# Mutating a minibinder against a transposase domain

The binder covers a surface made of a β-strand edge, its neighbouring loops and several helices, with hydrophobic side chains bordered by charged ones. This surface belongs to the target, a transposase IS200-like domain-containing protein from Chlamydiia.

Target sequence: MSHSCIENYLHIIFSTKNRQPFIVPEIEARLHSYIVGISKMQKVPVLKINGMEDHIHILLKLHPSVALATLIKEFKVYSTAWMKRSGYPGFAWQEGYGGFSYSKSMLDSVIHYIENQKRHHRQISFKDEIELLKKKWGVE

Starting binder, 65 residues: DEESEEMFIAVLGDDKGRLVVLRVYKRRDNRVYVEIYENGKLIEELTFDSPEEFFKWLDEYVENF

Predicted starting complex, target first:
Amino acid sequence: MSHSCIENYLHIIFSTKNRQPFIVPEIEARLHSYIVGISKMQKVPVLKINGMEDHIHILLKLHPSVALATLIKEFKVYSTAWMKRSGYPGFAWQEGYGGFSYSKSMLDSVIHYIENQKRHHRQISFKDEIELLKKKWGVE
Amino acid sequence: DEESEEMFIAVLGDDKGRLVVLRVYKRRDNRVYVEIYENGKLIEELTFDSPEEFFKWLDEYVENF
Repeated sequence: MSHSCIENYLHIIFSTKNRQPFIVPEIEARLHSYIVGISKMQKVPVLKINGMEDHIHILLKLHPSVALATLIKEFKVYSTAWMKRSGYPGFAWQEGYGGFSYSKSMLDSVIHYIENQKRHHRQISFKDEIELLKKKWGVE
Repeated sequence: DEESEEMFIAVLGDDKGRLVVLRVYKRRDNRVYVEIYENGKLIEELTFDSPEEFFKWLDEYVENF
């Protein structure tokens, strides 16, 4: 029974504290690169990262497990310190995160969704991703 | 269970040590099974009559997490 490949690719979303627009365009690419660097140090491949002023989307090759909680904690702790050193002393993340795991066969669709983050809406929430999943399931 | 298609896995974490994993399956009869794991332990199993009912439940579950 080797049909359980769905847990290999994890799309995680987390937001700035109170969804404040802390991730301004001037720092966005550097913040994203910093987070990718943390993931690389933990030997977790990042397939895509994107976001808006108030959140990030990151697609990881990682099983949803206790290791995920550790990785997200490290993302948040280290990137907060880095943002404050970089001239953003009020920077903070909102408590909590959410996401979905997908099979390899769904990767292209998920990457496309992440790549077009800014064109879909200025703010894409976890609830908005649920709506997209409804459509892909044919619920609508 | 045996005739279910695994559709996706949802994860929710609170950054305080709680990690919830929802494994979501769709059956051929359009019902939806959900296994709820907390920190790696199966704590609940749910069945919904349709994907629409499941997503209504999911919206509320996420809101209250």

Every structure and outcome here is computed, and no binding has been measured. Each mutant is compared with the parent sequence, meaning the best design so far. Mutated positions always belong to the binder.

## E to K at position 52

Q: What does reversing a charge in the binder's helix do?

A: It is predicted to be helpful. Both side chains only graze target V139, so direct contacts do not explain the gain. A lysine may better suit the nearby acidic end of the target chain. K52 joins the parent sequence.

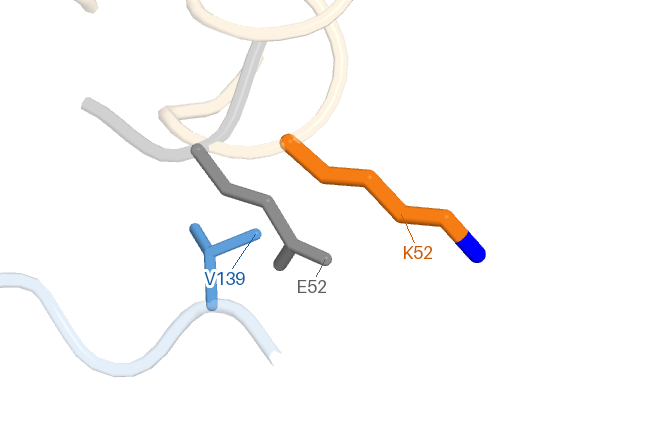
E to K at position 52 beside target V139, with the old side chain gray, the new one orange and target residues blue. Throughout, dashed lines are the polar contacts of just the one model drawn; the description keeps to bonds found in a majority of the models.

## G to I at position 13

Q: How does a branched side chain fare in the first strand?

A: The mutation is predicted to be very harmful. Isoleucine keeps glycine's backbone hydrogen bond with target Y97 and adds packing against it. However, the binder shifts, and its F8 loses target W137. There is probably too little room here for the extra bulk.

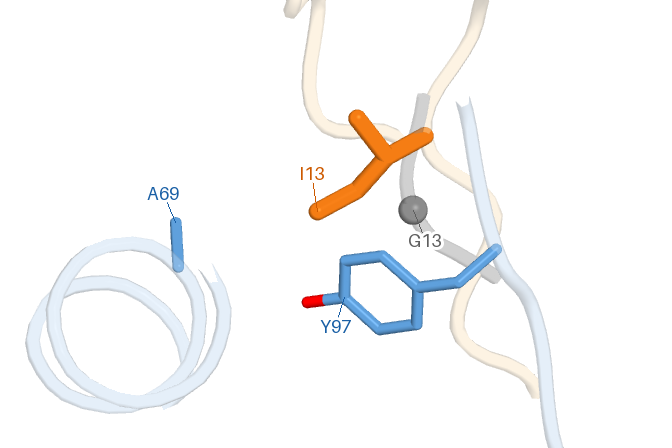
G to I at position 13, with target A69 and Y97.

## A to N at position 10, L to I at position 19

Q: What follows from changing the first and second strands together?

A: The pair is predicted to be very harmful. In the parent sequence, A10 rests on target F100, and L19 on target S65 and Y97. The mutant cannot be placed reliably. A polar amide may suit the aromatic neighbour poorly, but either mutation could be responsible.

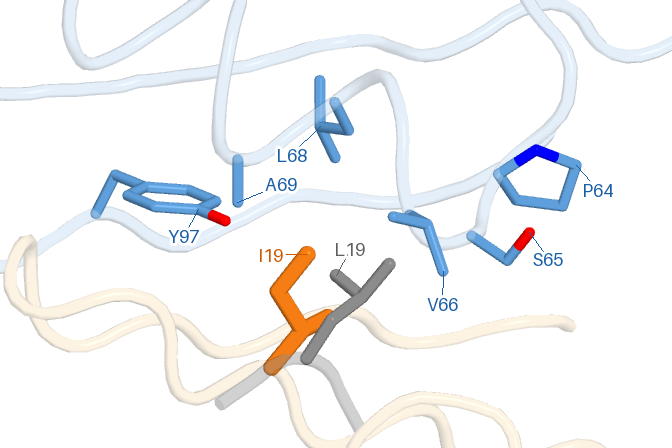
L to I at position 19, with target residues including S65, L68 and Y97.

## D to E at position 15

Q: Does the length of this acidic loop residue matter?

A: Lengthening it is predicted to be harmless, with no clear gain. Both acids form a salt bridge with target K76 and a hydrogen bond to the target's G96 backbone. Glutamate also reaches target K73 but nears the like-charged target E95, effects that may cancel. D15 stays.

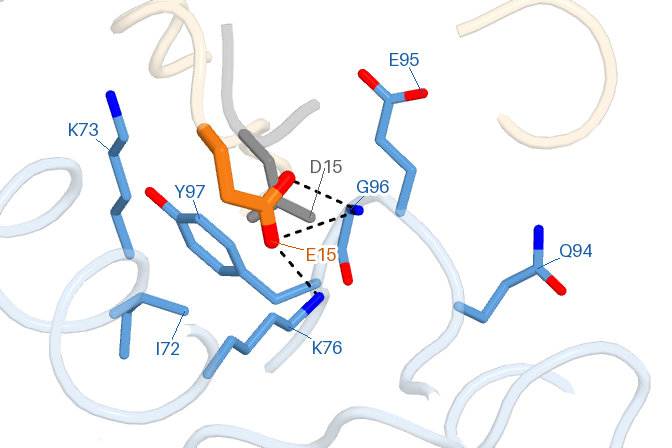
D to E at position 15, with target residues including K73, K76, E95 and G96.

## K to E at position 41, P to G at position 51

Q: What happens when the fourth strand and the helix both change?

A: Together, the mutations are predicted to be helpful. Position 41 has no lasting target contact in either form. P51 lies against target W137, whereas glycine only brushes target V139. Elsewhere, binder L19 gains target L68, and binder V21 gains target C5 and I6. The binder may settle more snugly, though neither mutation can be credited alone. Both enter the parent sequence.

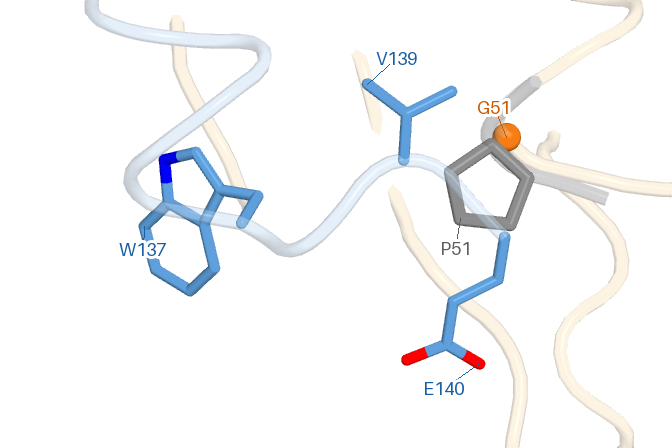
P to G at position 51, with target W137, V139 and E140.

## I to T at position 9

Q: What does a smaller, polar residue do in the first strand?

A: The effect is predicted to be neutral. Threonine loses isoleucine's contact with target E7 but retains the packing and backbone hydrogen bond with target S101. Both residues favor strands, which may be what counts here. I9 stays.

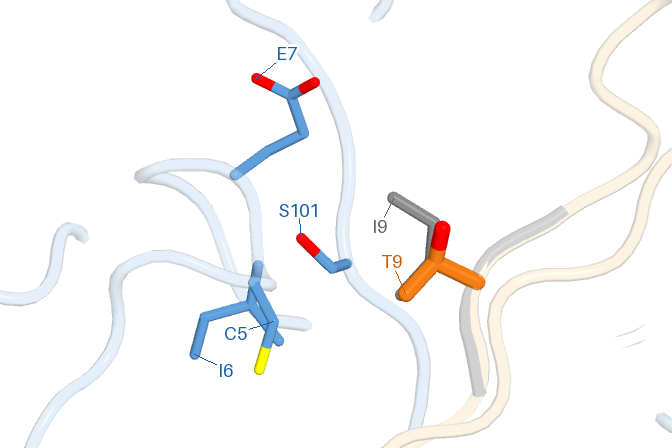
I to T at position 9, with target C5, I6, E7 and S101.

## K to R at position 26

Q: Are the two basic residues interchangeable in the second strand?

A: The swap is predicted to be harmless. Each makes only glancing contact with target W137, and the positive charge is preserved, so little appears to change. The parent sequence keeps K26.

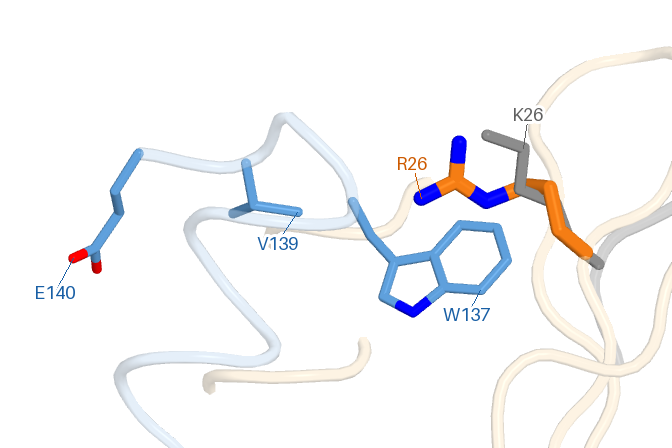
K to R at position 26, with target W137, V139 and E140.

## G to A at position 40

Q: What does adding a methyl group to this loop do?

A: It is predicted to make no real difference. Glycine and alanine both just skim target C5, suggesting that a methyl group fits at this rim but adds little. G40 remains.

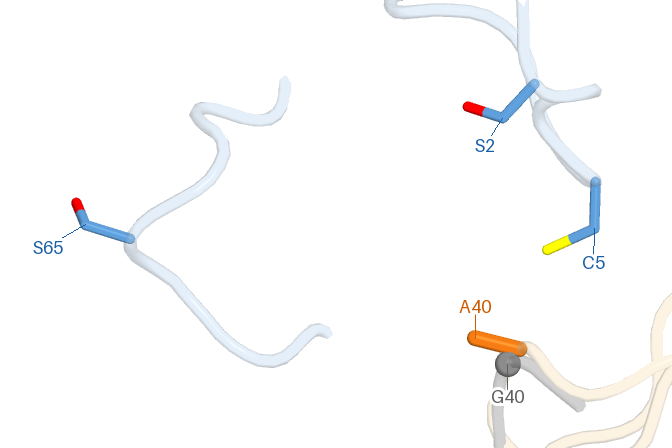
G to A at position 40, with target S2, C5 and S65.

## L to I at position 58, D to E at position 59

Q: How do two conservative changes in the helix fare?

A: They are predicted to be harmful in combination. Position 58 still meets target I130. Position 59 keeps its salt bridge with target K134, remains near the like-charged target E131, and now touches target I130 too. These contacts do not explain the setback. Isoleucine's weaker preference for helices might contribute, but the mutations are not separated. Neither is kept.

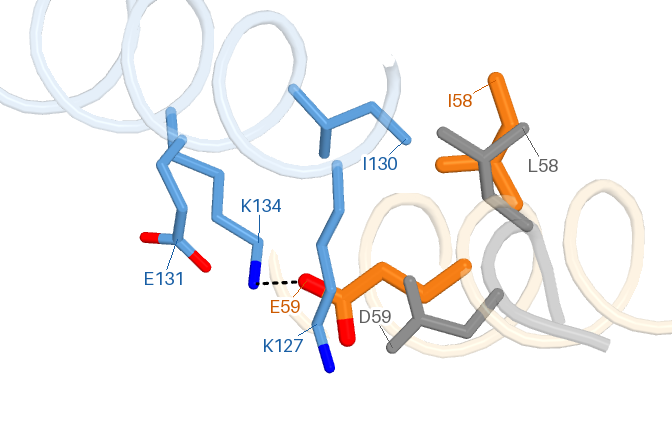
L to I at position 58 and D to E at position 59, with target K127, I130, E131 and K134.

## K to E at position 52

Q: What happens if the original glutamate returns in the current parent sequence?

A: The reversal is predicted to be very harmful. K52 now packs against target V139, while glutamate hardly reaches it. Binder L19 also loses target L68, and binder V21 loses target C5. Lysine is thus favored in both backgrounds, perhaps because the target's terminal E140 repels another acid. K52 stays.

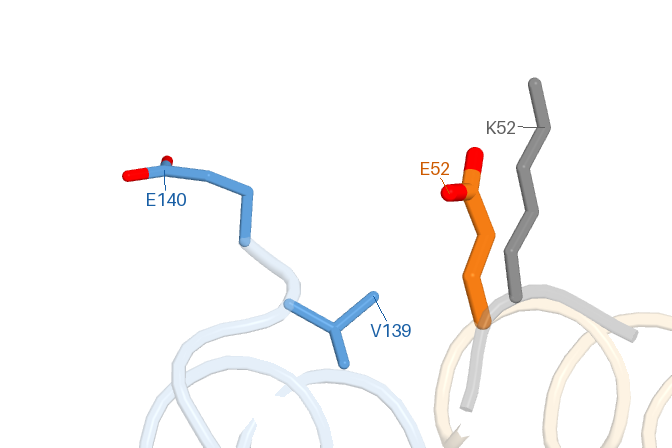
K to E at position 52, with target V139 and E140.

## E to D at position 6

Q: What does shortening an acid early in the first strand do?

A: It is predicted to be harmful. Glutamate sits near the like-charged target E7, whereas aspartate lies against target W137. Binder M7 loses that tryptophan, and binder V21 and Y37 lose target C5. Aspartate is a poor strand former and may unsettle this segment. E6 is retained.

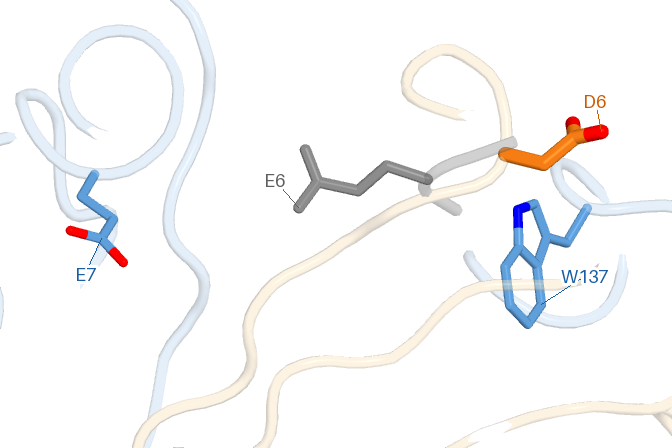
E to D at position 6, with target E7 and W137.

## V to S at position 11, V to I at position 62

Q: What comes of replacing a valine in both the first strand and the helix?

A: This mutant is predicted to be very harmful. In the parent sequence, V11 shares a backbone hydrogen bond with target G99, and V62 contacts target F126. No dependable binding arrangement emerges after the change. Serine could weaken the strand, or isoleucine could crowd the helix. Both valines stay.

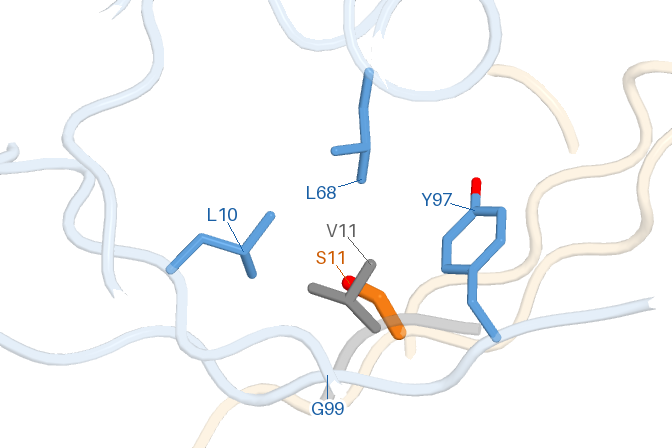
V to S at position 11, with target L10, L68, Y97 and G99.

## L to M at position 12

Q: How does an unbranched hydrophobic residue compare in the first strand?

A: Methionine is predicted to be harmful. Like leucine, it meets target F126, but surrounding contacts rearrange, with binder V11 replacing binder L19 against target L68. Leucine's more compact shape may fit better, and it stays.

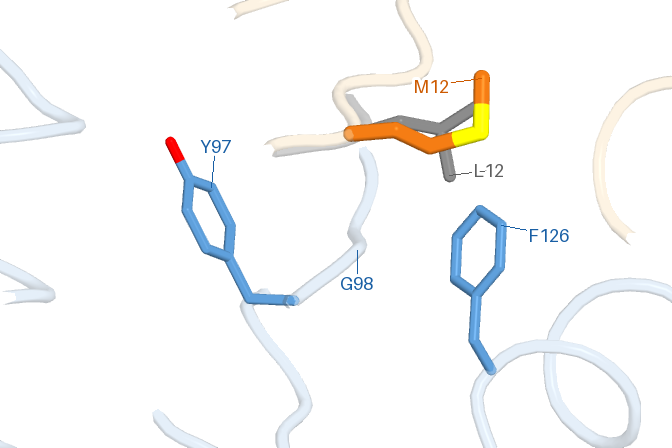
L to M at position 12, with target Y97, G98 and F126.

## E to F at position 6

Q: What does an aromatic ring do in place of this acid?

A: It is predicted to be harmful. Phenylalanine removes the like-charge pairing with target E7 and packs against target I6, but binder V21 loses target C5 and I6. As with aspartate, the cost may come from disturbing neighbouring contacts. E6 remains.

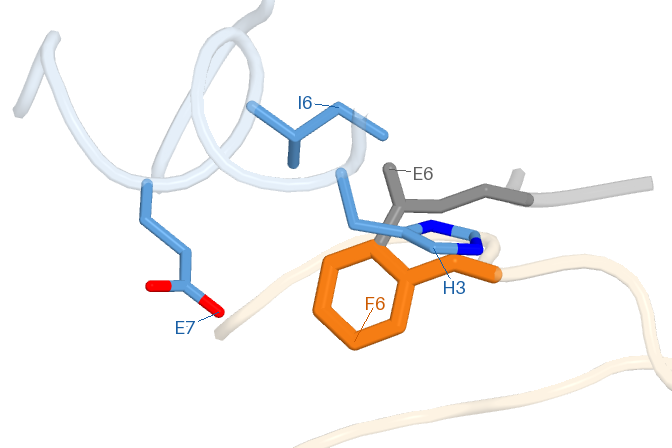
E to F at position 6, with target H3, I6 and E7.

## D to A at position 15, K to I at position 26

Q: What happens when charges in a loop and the second strand become nonpolar?

A: The result is predicted to be very harmful, and the model finds no trustworthy placement. Alanine cannot make D15's salt bridge with target K76 or its side-chain hydrogen bond to target G96. K26 only grazes target W137, so losing the acid is the likelier cause, though this is not isolated. Neither mutation is kept.

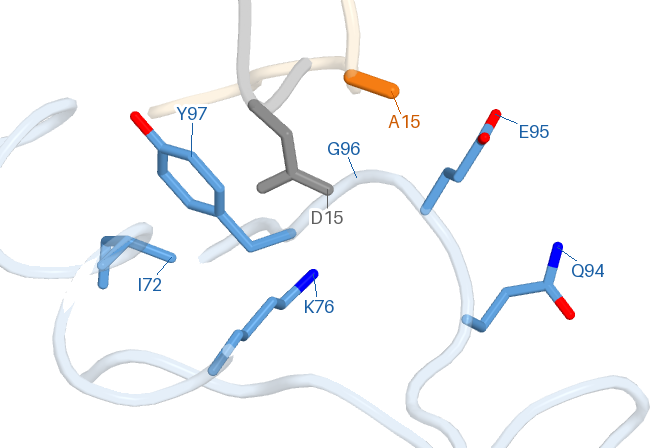
D to A at position 15, with target residues including K76, E95 and G96.

## A to M at position 10

Q: What does a longer nonpolar side chain do midway along the first strand?

A: It is predicted to be helpful. Alanine touches only target F100, while methionine also reaches target F126 and I130. Binder V62 gains target I130 as binder L58 loses it. The flexible side chain seems to fill hydrophobic space between the target's strand and helix. M10 joins the parent sequence.

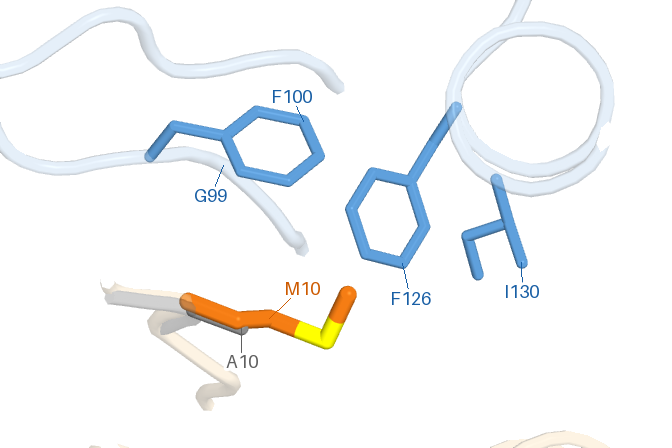
A to M at position 10, with target G99, F100, F126 and I130.

## R to M at position 23

Q: How does an uncharged residue of similar reach fare in the second strand?

A: The mutation is predicted to be harmful. Arginine packs against target C5, hydrogen-bonds to its backbone and forms a salt bridge with target E7. Methionine makes no persistent target contact, probably because it lacks the charged, hydrogen-bonding tip. R23 stays.

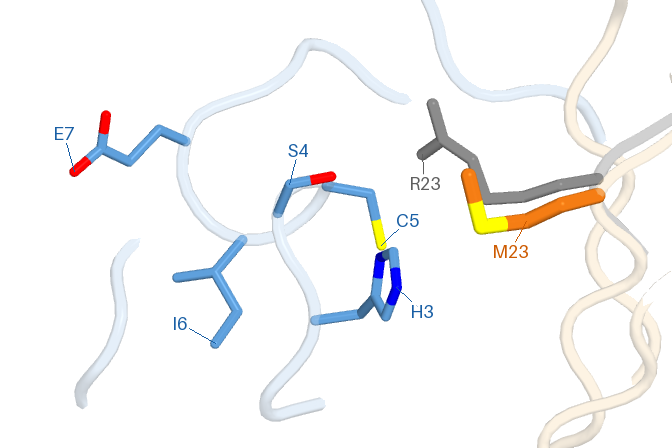
R to M at position 23, with target residues including C5, I6 and E7.

## The resulting design

The best design carries A to M at position 10, K to E at position 41, P to G at position 51 and E to K at position 52. It is predicted to be far better than the starting binder, with a confidently modelled interface.

Final sequence: DEESEEMFIMVLGDDKGRLVVLRVYKRRDNRVYVEIYENGELIEELTFDSGKEFFKWLDEYVENF

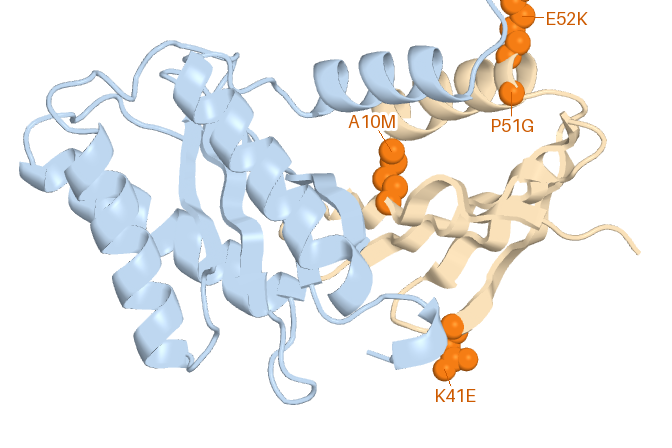
The final complex, with the target pale blue, the binder pale orange and side chains that differ from the start as orange spheres.

## What this target wants from a binder

The predictions favor a paired strand edge, with binder positions 9, 11 and 13 making backbone hydrogen bonds to target S101, G99 and Y97. Position 9 accepts isoleucine or threonine, while position 13 prefers glycine to isoleucine.

Beside that strand, they favor nonpolar side chains. Binder F8, M10, L12, F55 and V62 cover target F100, F126, I130 and L133, with methionine preferred to alanine at 10 and leucine to methionine at 12.

Around the rim, the models favor an acid at 15 for target K76, arginine at 23 for target C5 and E7, and lysine at 52. Binder K16, D59 and E63 add salt bridges with target E95, K134 and K127.

The predictions argue against bulk at 13, an acid at 52, methionine at 23, and aspartate or phenylalanine at 6. Polar residues at 10 or 11 and loss of the acid at 15 also look risky, although each appears only alongside another mutation.